Recognition of methylmalonyl-CoA epimerase by a helical minibinder

The target is methylmalonyl-CoA epimerase from Actinomycetes, an enzyme that interconverts the two epimers of methylmalonyl-CoA.

Target sequence, possibly one domain of the protein: MAENSPVEPAADYVTDIGLRRIDHVGIAVADLDAAIDFYQRTFGMRCVHTETNTEQGVHEAMLAVGPTAEGGCVQLLAPLTPESTIARFLDRNGPGVQQVAYTVADIDAACAALRERGVRLLYDTPKRGTAGSRINFVHPKDAGGVLVELVEPATGGH

The site combines a largely hydrophobic patch of strands and loops with polar and charged residues on neighbouring helices. The binder has 74 residues in three helices.

Starting binder sequence: MKEEIERSYARMEELKAAGDIKGMQELLTFVDGLLKRVKKARAEGDDSEEEKEYLESLEDDILDIMAQLFAMMQ

Predicted structure:
């Protein structure tokens, strides 16, 4: 019988970051429509939102993983122009995971806990995200080489 | 090239504070040019181990700048 008694974490182990779930995984792709079709046909995901950001030359689609968005989403990111950040990502890396976003209960507390462990954040204070959320990013070199986004959902309108 | 990277870091901080997306796009184009120069130097050089490590560190810094710009331009 496997032992069921938990080992207490070490005193210096940070347990107060407050991650709740994976909000989404951002994946860079060359052709948005082809990628949407592929994920729907192959994995049974459902596209629930598309968006174009002409200022940044990017268009995207959010695909629900489960029957609702509570299971998290795949965010497909495709370039509209060769100067876009996604086009440059594709040139350097090919298609692949561009970021992982985690939902946190309290982004200020999460960032403070990360800073205490020597983890760099991109912003001194959180920025406004979509749907009234607050966001920040962990530097890729401090998160294992993949961009990490932290998302605090809006309380009143979300 | 090291001085150009240092100035790029300083410029990135200014652009972050201003929220200047157009400036970030321009800087991204500039540092992409730096990346091409370093990659060419690494591919064509008959370098000592110390020079290889130096060039690698420059490339790492350039990629770091690019990753931060990408995050901010979302």
């Amino acid at each position: 019988m496997a032992e069921n008694s938990p080992v207490e974490p070490a005193a210096d182990y940070v347990t107060d970051i407050g991650l709740r779930r994976i909000d989404h995984v951002g994946i860079a792709v060359a052709d948005l429509d082809a990628a949407i079709d592929f994920y729907q046909r192959t994995f049974g995901m459902r596209c629930v939102h598309t968006e174009t950001n002409t200022e940044q030359g990017v268009h995207e689609a959010m695909l629900a993983v489960g029957p609702t968005a509570e299971g998290g989403c795949v965010q497909l990111l495709a370039p509209l122009t060769p100067e876009s950040t996604i086009a440059r990502f594709l040139d350097r890396n090919g298609p692949g995971v561009q970021q992982v976003a985690y939902t946190v209960a309290d982004i200020d507390a999460a960032c403070a806990a990360l800073r205490e462990r020597g983890v760099r954040l991109l912003y001194d204070t959180p920025k406004r995200g979509t749907a009234g959320s607050r966001i920040n990013f962990v530097h890729p070199k401090d998160a294992g080489g993949v961009l990490v986004e932290l998302v605090e959902p809006a309380t009143g309108g979300h | 090239m090291k001085e150009e990277i240092e100035r790029s870091y300083a410029r990135m901080e200014e652009l972050k504070a201003a929220g200047d997306i157009k400036g970030m796009q321009e800087l991204l184009t500039f540092v992409d040019g730096l990346l091409k120069r370093v990659k060419k130097a690494r591919a064509e050089g008959d370098d000592s181990e110390e020079e290889k490590e130096y060039l690698e560190s420059l490339e790492d810094d350039i990629l770091d700048i690019m990753a931060q710009l990408f995050a901010m331009m979302q």

At the outset, the binder's third helix supplies most of the interface, placing F70 against target T85, A71 against target F137 and L147, and D64 against target K141. Its second helix meets target R88, and K16 of its first helix hydrogen-bonds to the backbone of target L122.

All structures and effects on binding described here come from computational prediction, not measurement. Each candidate changes residues of the reference, the best binder so far, and is compared with it. The starting design is the first reference.

1. The first candidate combines D32->W and M72->I. Binder D32, in helix 2, forms a salt bridge with target R88, and M72, in helix 3, rests on target Y123. Predicted binding is greatly weakened relative to the reference. No reliable bound arrangement emerges, so there are no contacts to show which change is responsible. The starting design is retained.

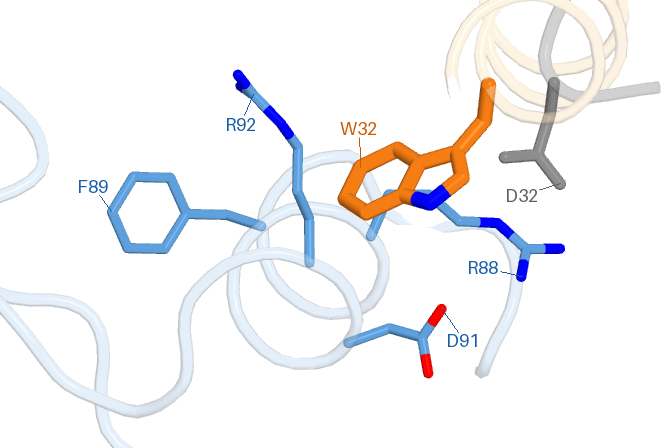
Binder change D32->W, with the old side chain gray, the new one orange, and target R88, F89, D91 and R92 blue. Throughout, dashed lines are the polar contacts of just the one model drawn; only those that persist from model to model count as bonds in the text.

2. D32->W is now paired with Q68->L. Besides the aspartate that bridges to target R88, this replaces a helix 3 glutamine that touches target L122 and hydrogen-bonds to target H139. Predicted affinity rises sharply. W32 lies against target R88, D91 and R92, L68 meets target L122, H139 and P140, and binder D61 gains a salt bridge to target K141. The indole plausibly suits the flat arginine groups, and leucine the nonpolar surface around the proline, though neither change is isolated. Both pass into the new reference.

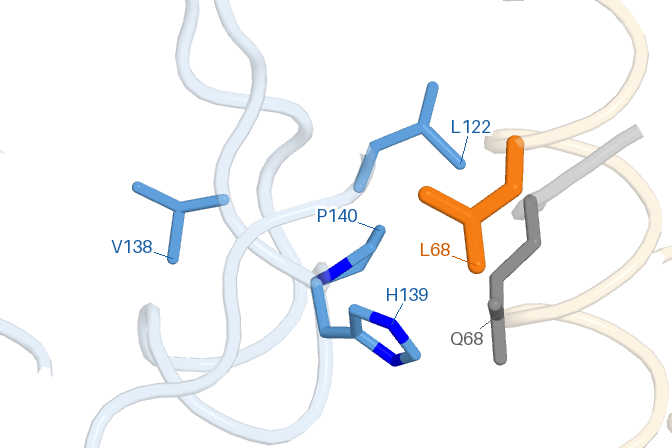
Binder change Q68->L beside target L122, V138, H139 and P140.

3. L68->D and Q74->E introduce two acids. Binder L68 sits against target L122, H139 and P140, while the terminal Q74 only grazes the target, near its Q99 and F137. The pair is predicted to impair binding severely, and the binder cannot be placed with confidence. Burying a carboxylate on the largely nonpolar patch that receives L68 is a likely cost, although the glutamate may contribute.

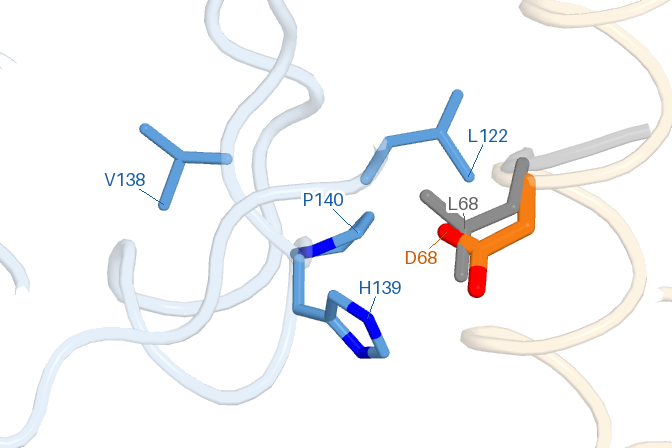
Binder change L68->D, overlaid on the reference pose, with target L122, V138, H139 and P140.

4. G19->E alters a loop residue with no lasting target contact, and M66->I a helix 3 residue that leans on target R88. The computed outcome is a large loss. Neither new side chain engages the target steadily, and binder F70 loses contact with target L77 and L147, along with its backbone hydrogen bond to target Q56. The damage may therefore be indirect, through a shift in how helix 3 sits.

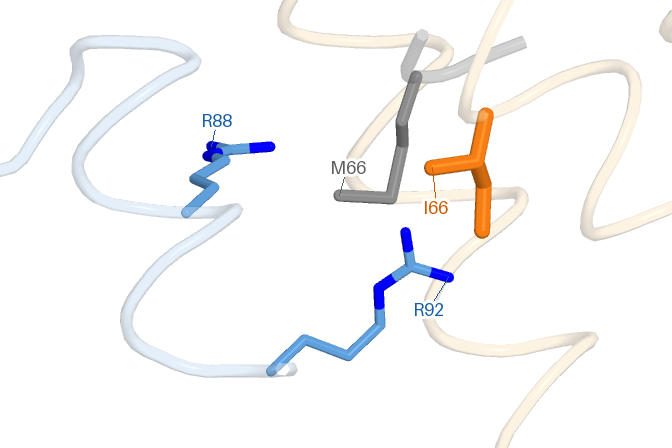
Binder change M66->I near target R88 and R92.

5. W32->Q and F70->L replace two aromatic residues. Binder W32 covers target R88, D91 and R92, and F70 nests among target Q56, L77, T85, I86, Q98 and L147. The candidate is modelled as strongly destabilizing for binding, and it yields no dependable complex. The smaller side chains probably cannot cover the same surfaces, but their separate costs are unknown.

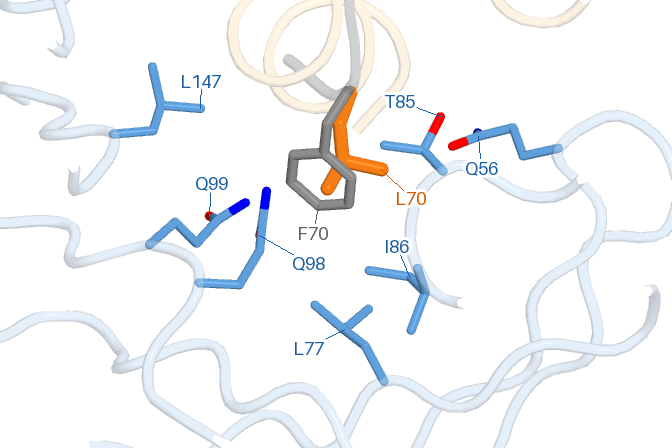
Binder change F70->L among target Q56, L77, T85, I86, Q98, Q99 and L147.

6. Y9->H is combined with M72->F. Binder Y9, in helix 1, brushes target H139 and K141, while M72 touches target L122. For predicted binding, the pair is highly detrimental. The binder's position becomes uncertain, leaving the cause open, though a rigid ring may fit poorly where flexible methionine lies.

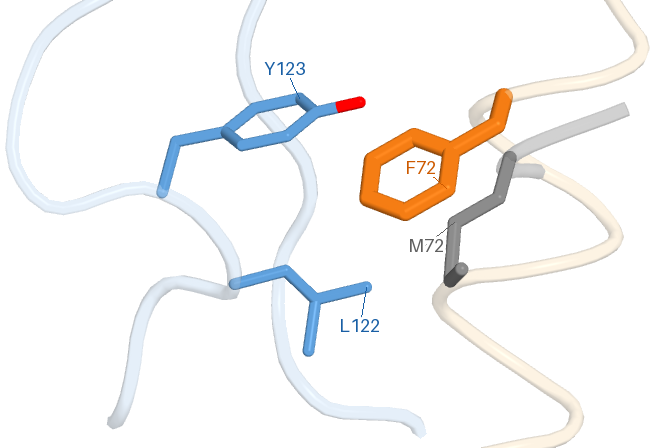
Binder change M72->F beside target L122 and Y123.

7. Q25->R replaces a helix 2 glutamine that hydrogen-bonds to the backbone of target Q56, and A67->V a helix 3 alanine that touches target L147. Predicted binding is weaker than that of the reference. R25 bonds instead to the backbone of target E55, and V67 reaches target T85, P140 and L147, but binder W32 parts from target R92. The added bulk may win local contacts at the expense of the wider fit.

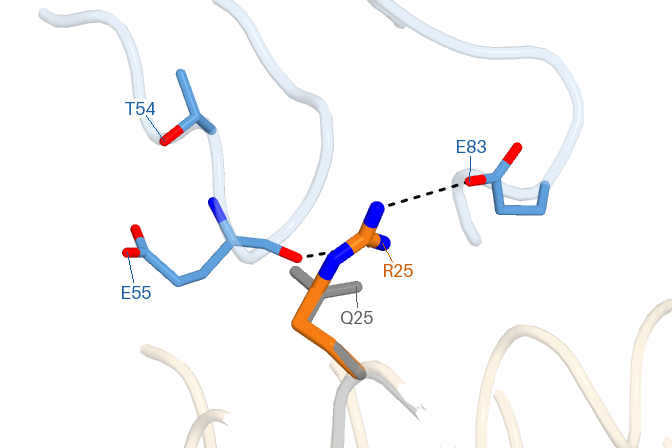
Binder change Q25->R, with the old binder overlaid on the new pose, near target T54, E55 and E83.

8. The binder is modified through I21->K and L69->Y. Its I21, in helix 2, rests on target E55, and L69, in helix 3, skims target T85. Computed affinity falls steeply, and no trustworthy bound geometry is found. A new charge and a larger ring could disturb packing between the binder's own helices, but there are no contacts to confirm this.

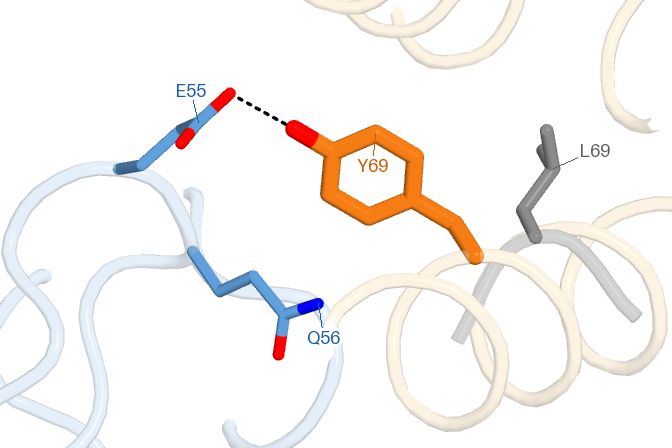
Binder change L69->Y near target E55 and Q56.

9. L68->F and A71->M enlarge neighbours on one face of helix 3, where L68 meets target L122, H139 and P140, and A71 meets target F137. Together they are expected to impair binding heavily. The complex is not modelled with confidence. Crowding is a reasonable inference, since larger side chains on a closely fitting face can hold a helix away from its partner.

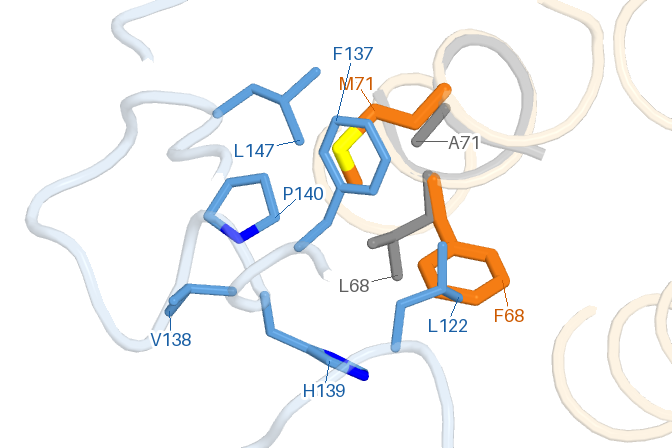
Binder changes L68->F and A71->M, overlaid on the reference pose, with target L122, F137, H139, P140 and L147.

10. Q25->N and T29->I both fall in helix 2. Binder Q25 bonds to the backbone of target Q56, whereas T29 has only marginal contact with target R88. Against the reference, the predicted result is a large loss, with no well-defined docking. Asparagine keeps the amide but is one methylene shorter and may lack the necessary reach. An effect of the isoleucine cannot be excluded.

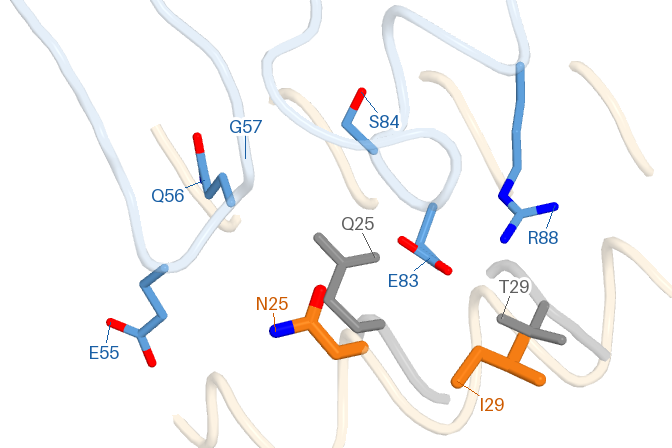
Binder changes Q25->N and T29->I near target E55, Q56, E83 and R88.

11. Y9->R replaces the tyrosine lying loosely by target H139 and K141, and I21->L the isoleucine on target E55. The computed verdict is a strong destabilization of binding, and the binder finds no convincing placement. Arginine might be repelled by target K141, or the branching of isoleucine might matter at binder position 21. This pair cannot distinguish the two.

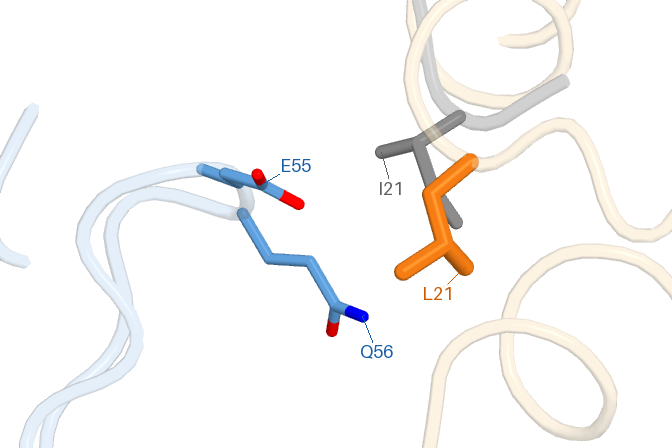
Binder change I21->L beside target E55 and Q56.

12. Q25->I removes the amide that bonds to the backbone of target Q56, and F70->L the ring surrounded by target L77, T85, I86 and their neighbours. For binding, the combination is predicted to be very detrimental. No secure pose is obtained. Isoleucine has no side-chain hydrogen bond to offer, and the recurrence of F70->L from candidate 5 suggests, without proving, that leucine is a poor substitute for the ring.

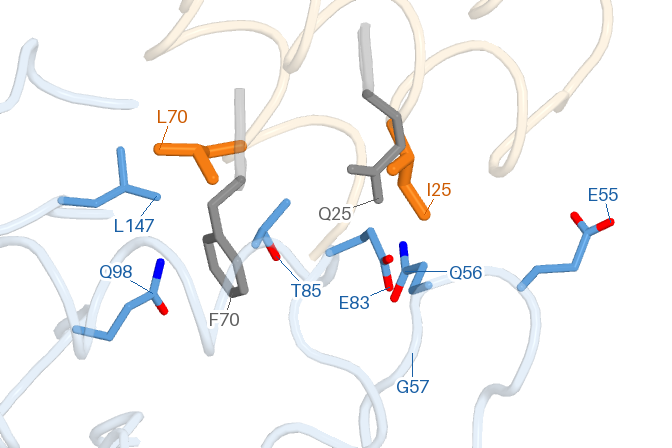
Binder changes Q25->I and F70->L with target Q56, E83, T85, Q98 and L147.

13. M24->R and M73->Q replace two methionines. Binder M24, in helix 2, has no steady target contact, while M73, late in helix 3, touches target Q56 and bonds through its backbone to target N53. Predicted binding is improved relative to the reference. Q73 stays against target Q56 and both touches and hydrogen-bonds to target T85, while R24 makes no lasting contact. Binder D64 also settles against target H139, and A67 against target P140. An amide plausibly suits this polar edge, though R24 may help indirectly. Both changes enter the new reference.

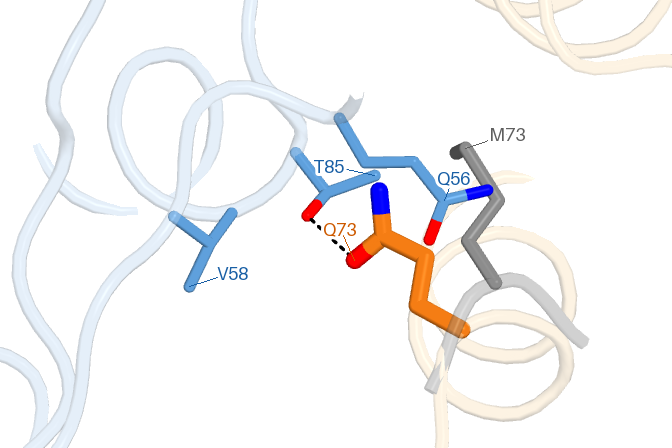
Binder change M73->Q beside target Q56, V58 and T85.

14. F70->M is paired with Q73->E. Binder F70 contacts target L77, T85, I86, Q98 and L147, and Q73 touches target Q56 and bonds to target T85. Modelled affinity drops sharply. M70 no longer reaches target L77 or L147, E73 keeps only target Q56, and binder Q25 loses a hydrogen bond to the backbone of target E83. An underfilled hydrophobic pocket and lost polar bonds probably both contribute.

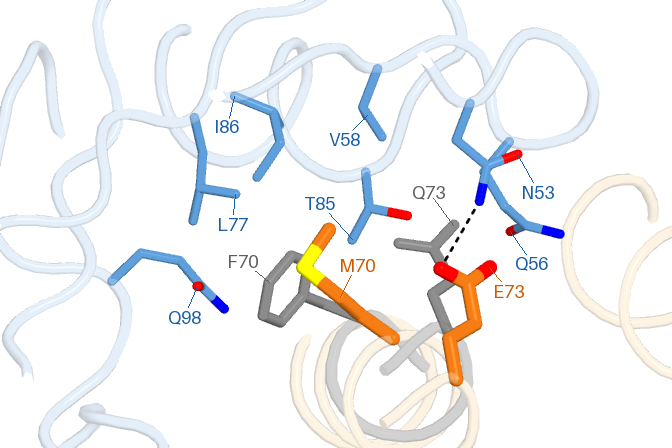
Binder changes F70->M and Q73->E among target Q56, L77, T85, I86 and Q98.

15. D47->L alters a loop residue without a steady target partner, and L63->G removes a helix 3 side chain lying on target R92. The pair is predicted to make little difference to binding. L47 remains unengaged and G63 scarcely meets target R92, but binder L35 and E59 now contact that arginine, which may compensate. The hydrogen bond from binder D64 to target H139 also disappears. Neither change is carried forward.

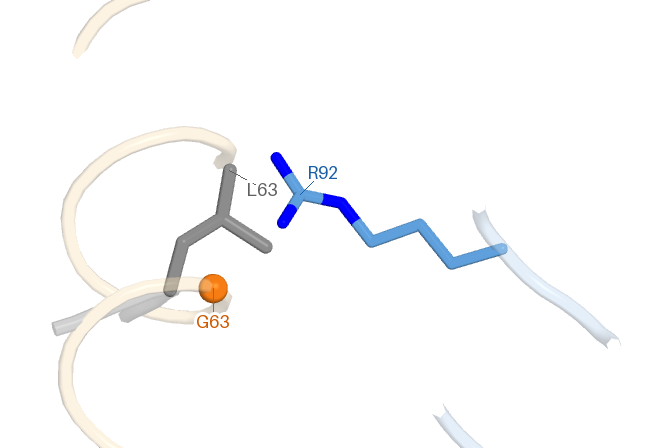
Binder change L63->G beside target R92.

16. D60->A and M72->I lie far apart along helix 3, where D60 touches target K141 and M72 touches target L122. The predicted outcome is a loss. Both new residues keep those partners, but contacts lapse between binder I21 and target Q56, binder A67 and target P140, and binder Q73 and target T85. The β-branched isoleucine may shift the helix, or the missing charge may weaken attraction to the lysine.

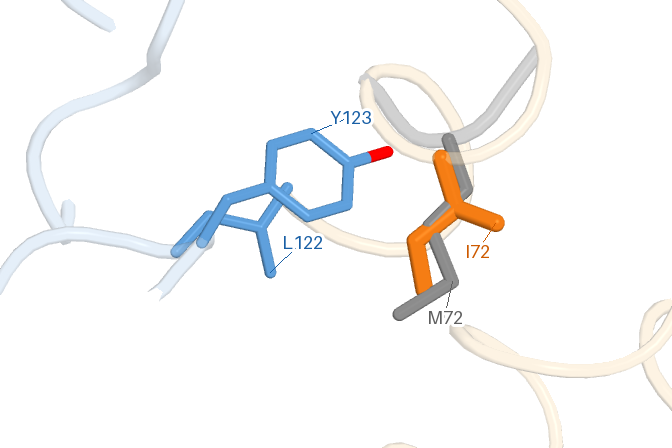
Binder change M72->I beside target L122 and Y123.

17. M12->L accompanies D60->A. Binder M12, in helix 1, has no persistent target contact, and D60 lies against target K141. The candidate is computed to be destabilizing for binding. L12 stays unengaged and A60 still touches the lysine, so the contacts do not explain the result. Since candidate 16 shares D60->A, lost electrostatic attraction is a plausible common cause.

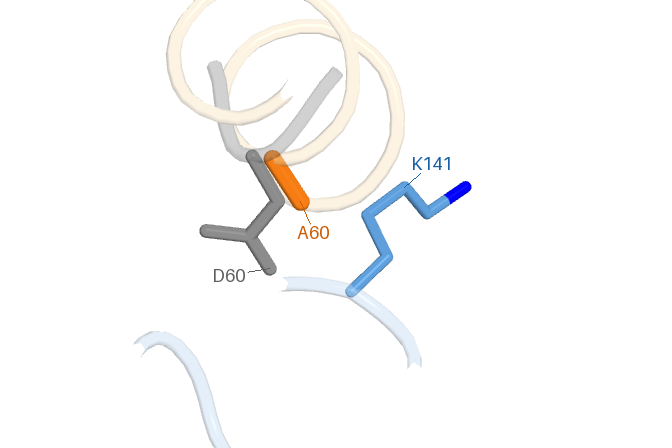
Binder change D60->A beside target K141.

18. Q25->M is combined with S57->T. In this reference, binder Q25 rests on target E83 and hydrogen-bonds to its backbone, while S57, in helix 3, lightly touches target K141. For predicted binding, the pair is strongly detrimental, and no reliable complex results. Methionine has similar length but cannot donate glutamine's hydrogen bond, a likely liability, although threonine may also strain helix 3.

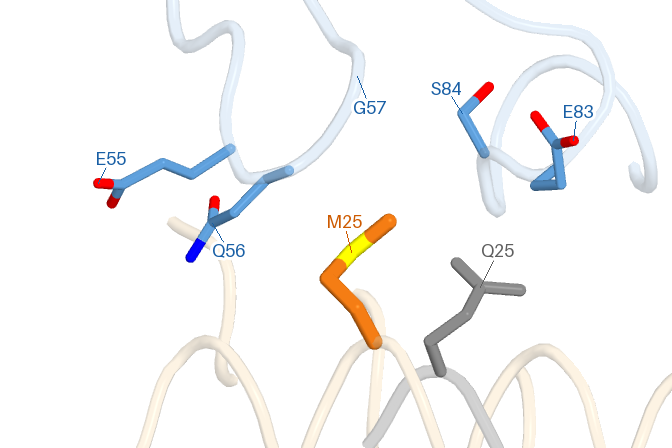
Binder change Q25->M near target E55, Q56, G57, E83 and S84.

The best design overall is candidate 13, which carries D32->W, Q68->L, M24->R and M73->Q. Its interface is modelled with confidence, and its predicted binding is far better than that of the starting design.

Final binder sequence: MKEEIERSYARMEELKAAGDIKGRQELLTFVWGLLKRVKKARAEGDDSEEEKEYLESLEDDILDIMALLFAMQQ

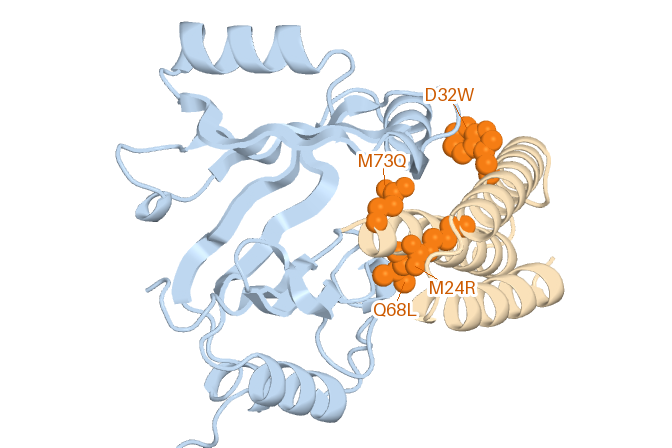
The final complex, with the target pale blue, the binder pale orange, and side chains that differ from the start shown as orange spheres.

Against this target, the predictions favor a closely fitted hydrophobic face on helix 3. Binder F70 fills the pocket lined by target L77, I86 and L147, L68 covers target L122, H139 and P140, and flexible M72 adjoins target L122. Small residues at binder positions 67 and 71 appear to allow a close approach to target P140, F137 and L147. On helix 2, the favored design spreads W32 across target R88, D91 and R92 and keeps I21 against target E55 and Q56.

Around this core, the predictions favor polar side chains of suitable reach: binder Q25 and K16 for the backbones of target E83 and L122, binder Q73 for target T85, and the binder's acidic D60, D61 and D64 around target K141. Binder positions 47 and 63 appear tolerant.

The disfavored candidates replace the ring at binder position 70, put a charge at 68, add bulk at 67, 68 or 71, exchange I21, Q25, M66 or M72, or remove the acid at 60. Because every candidate carries two changes, these preferences for individual positions remain inferences.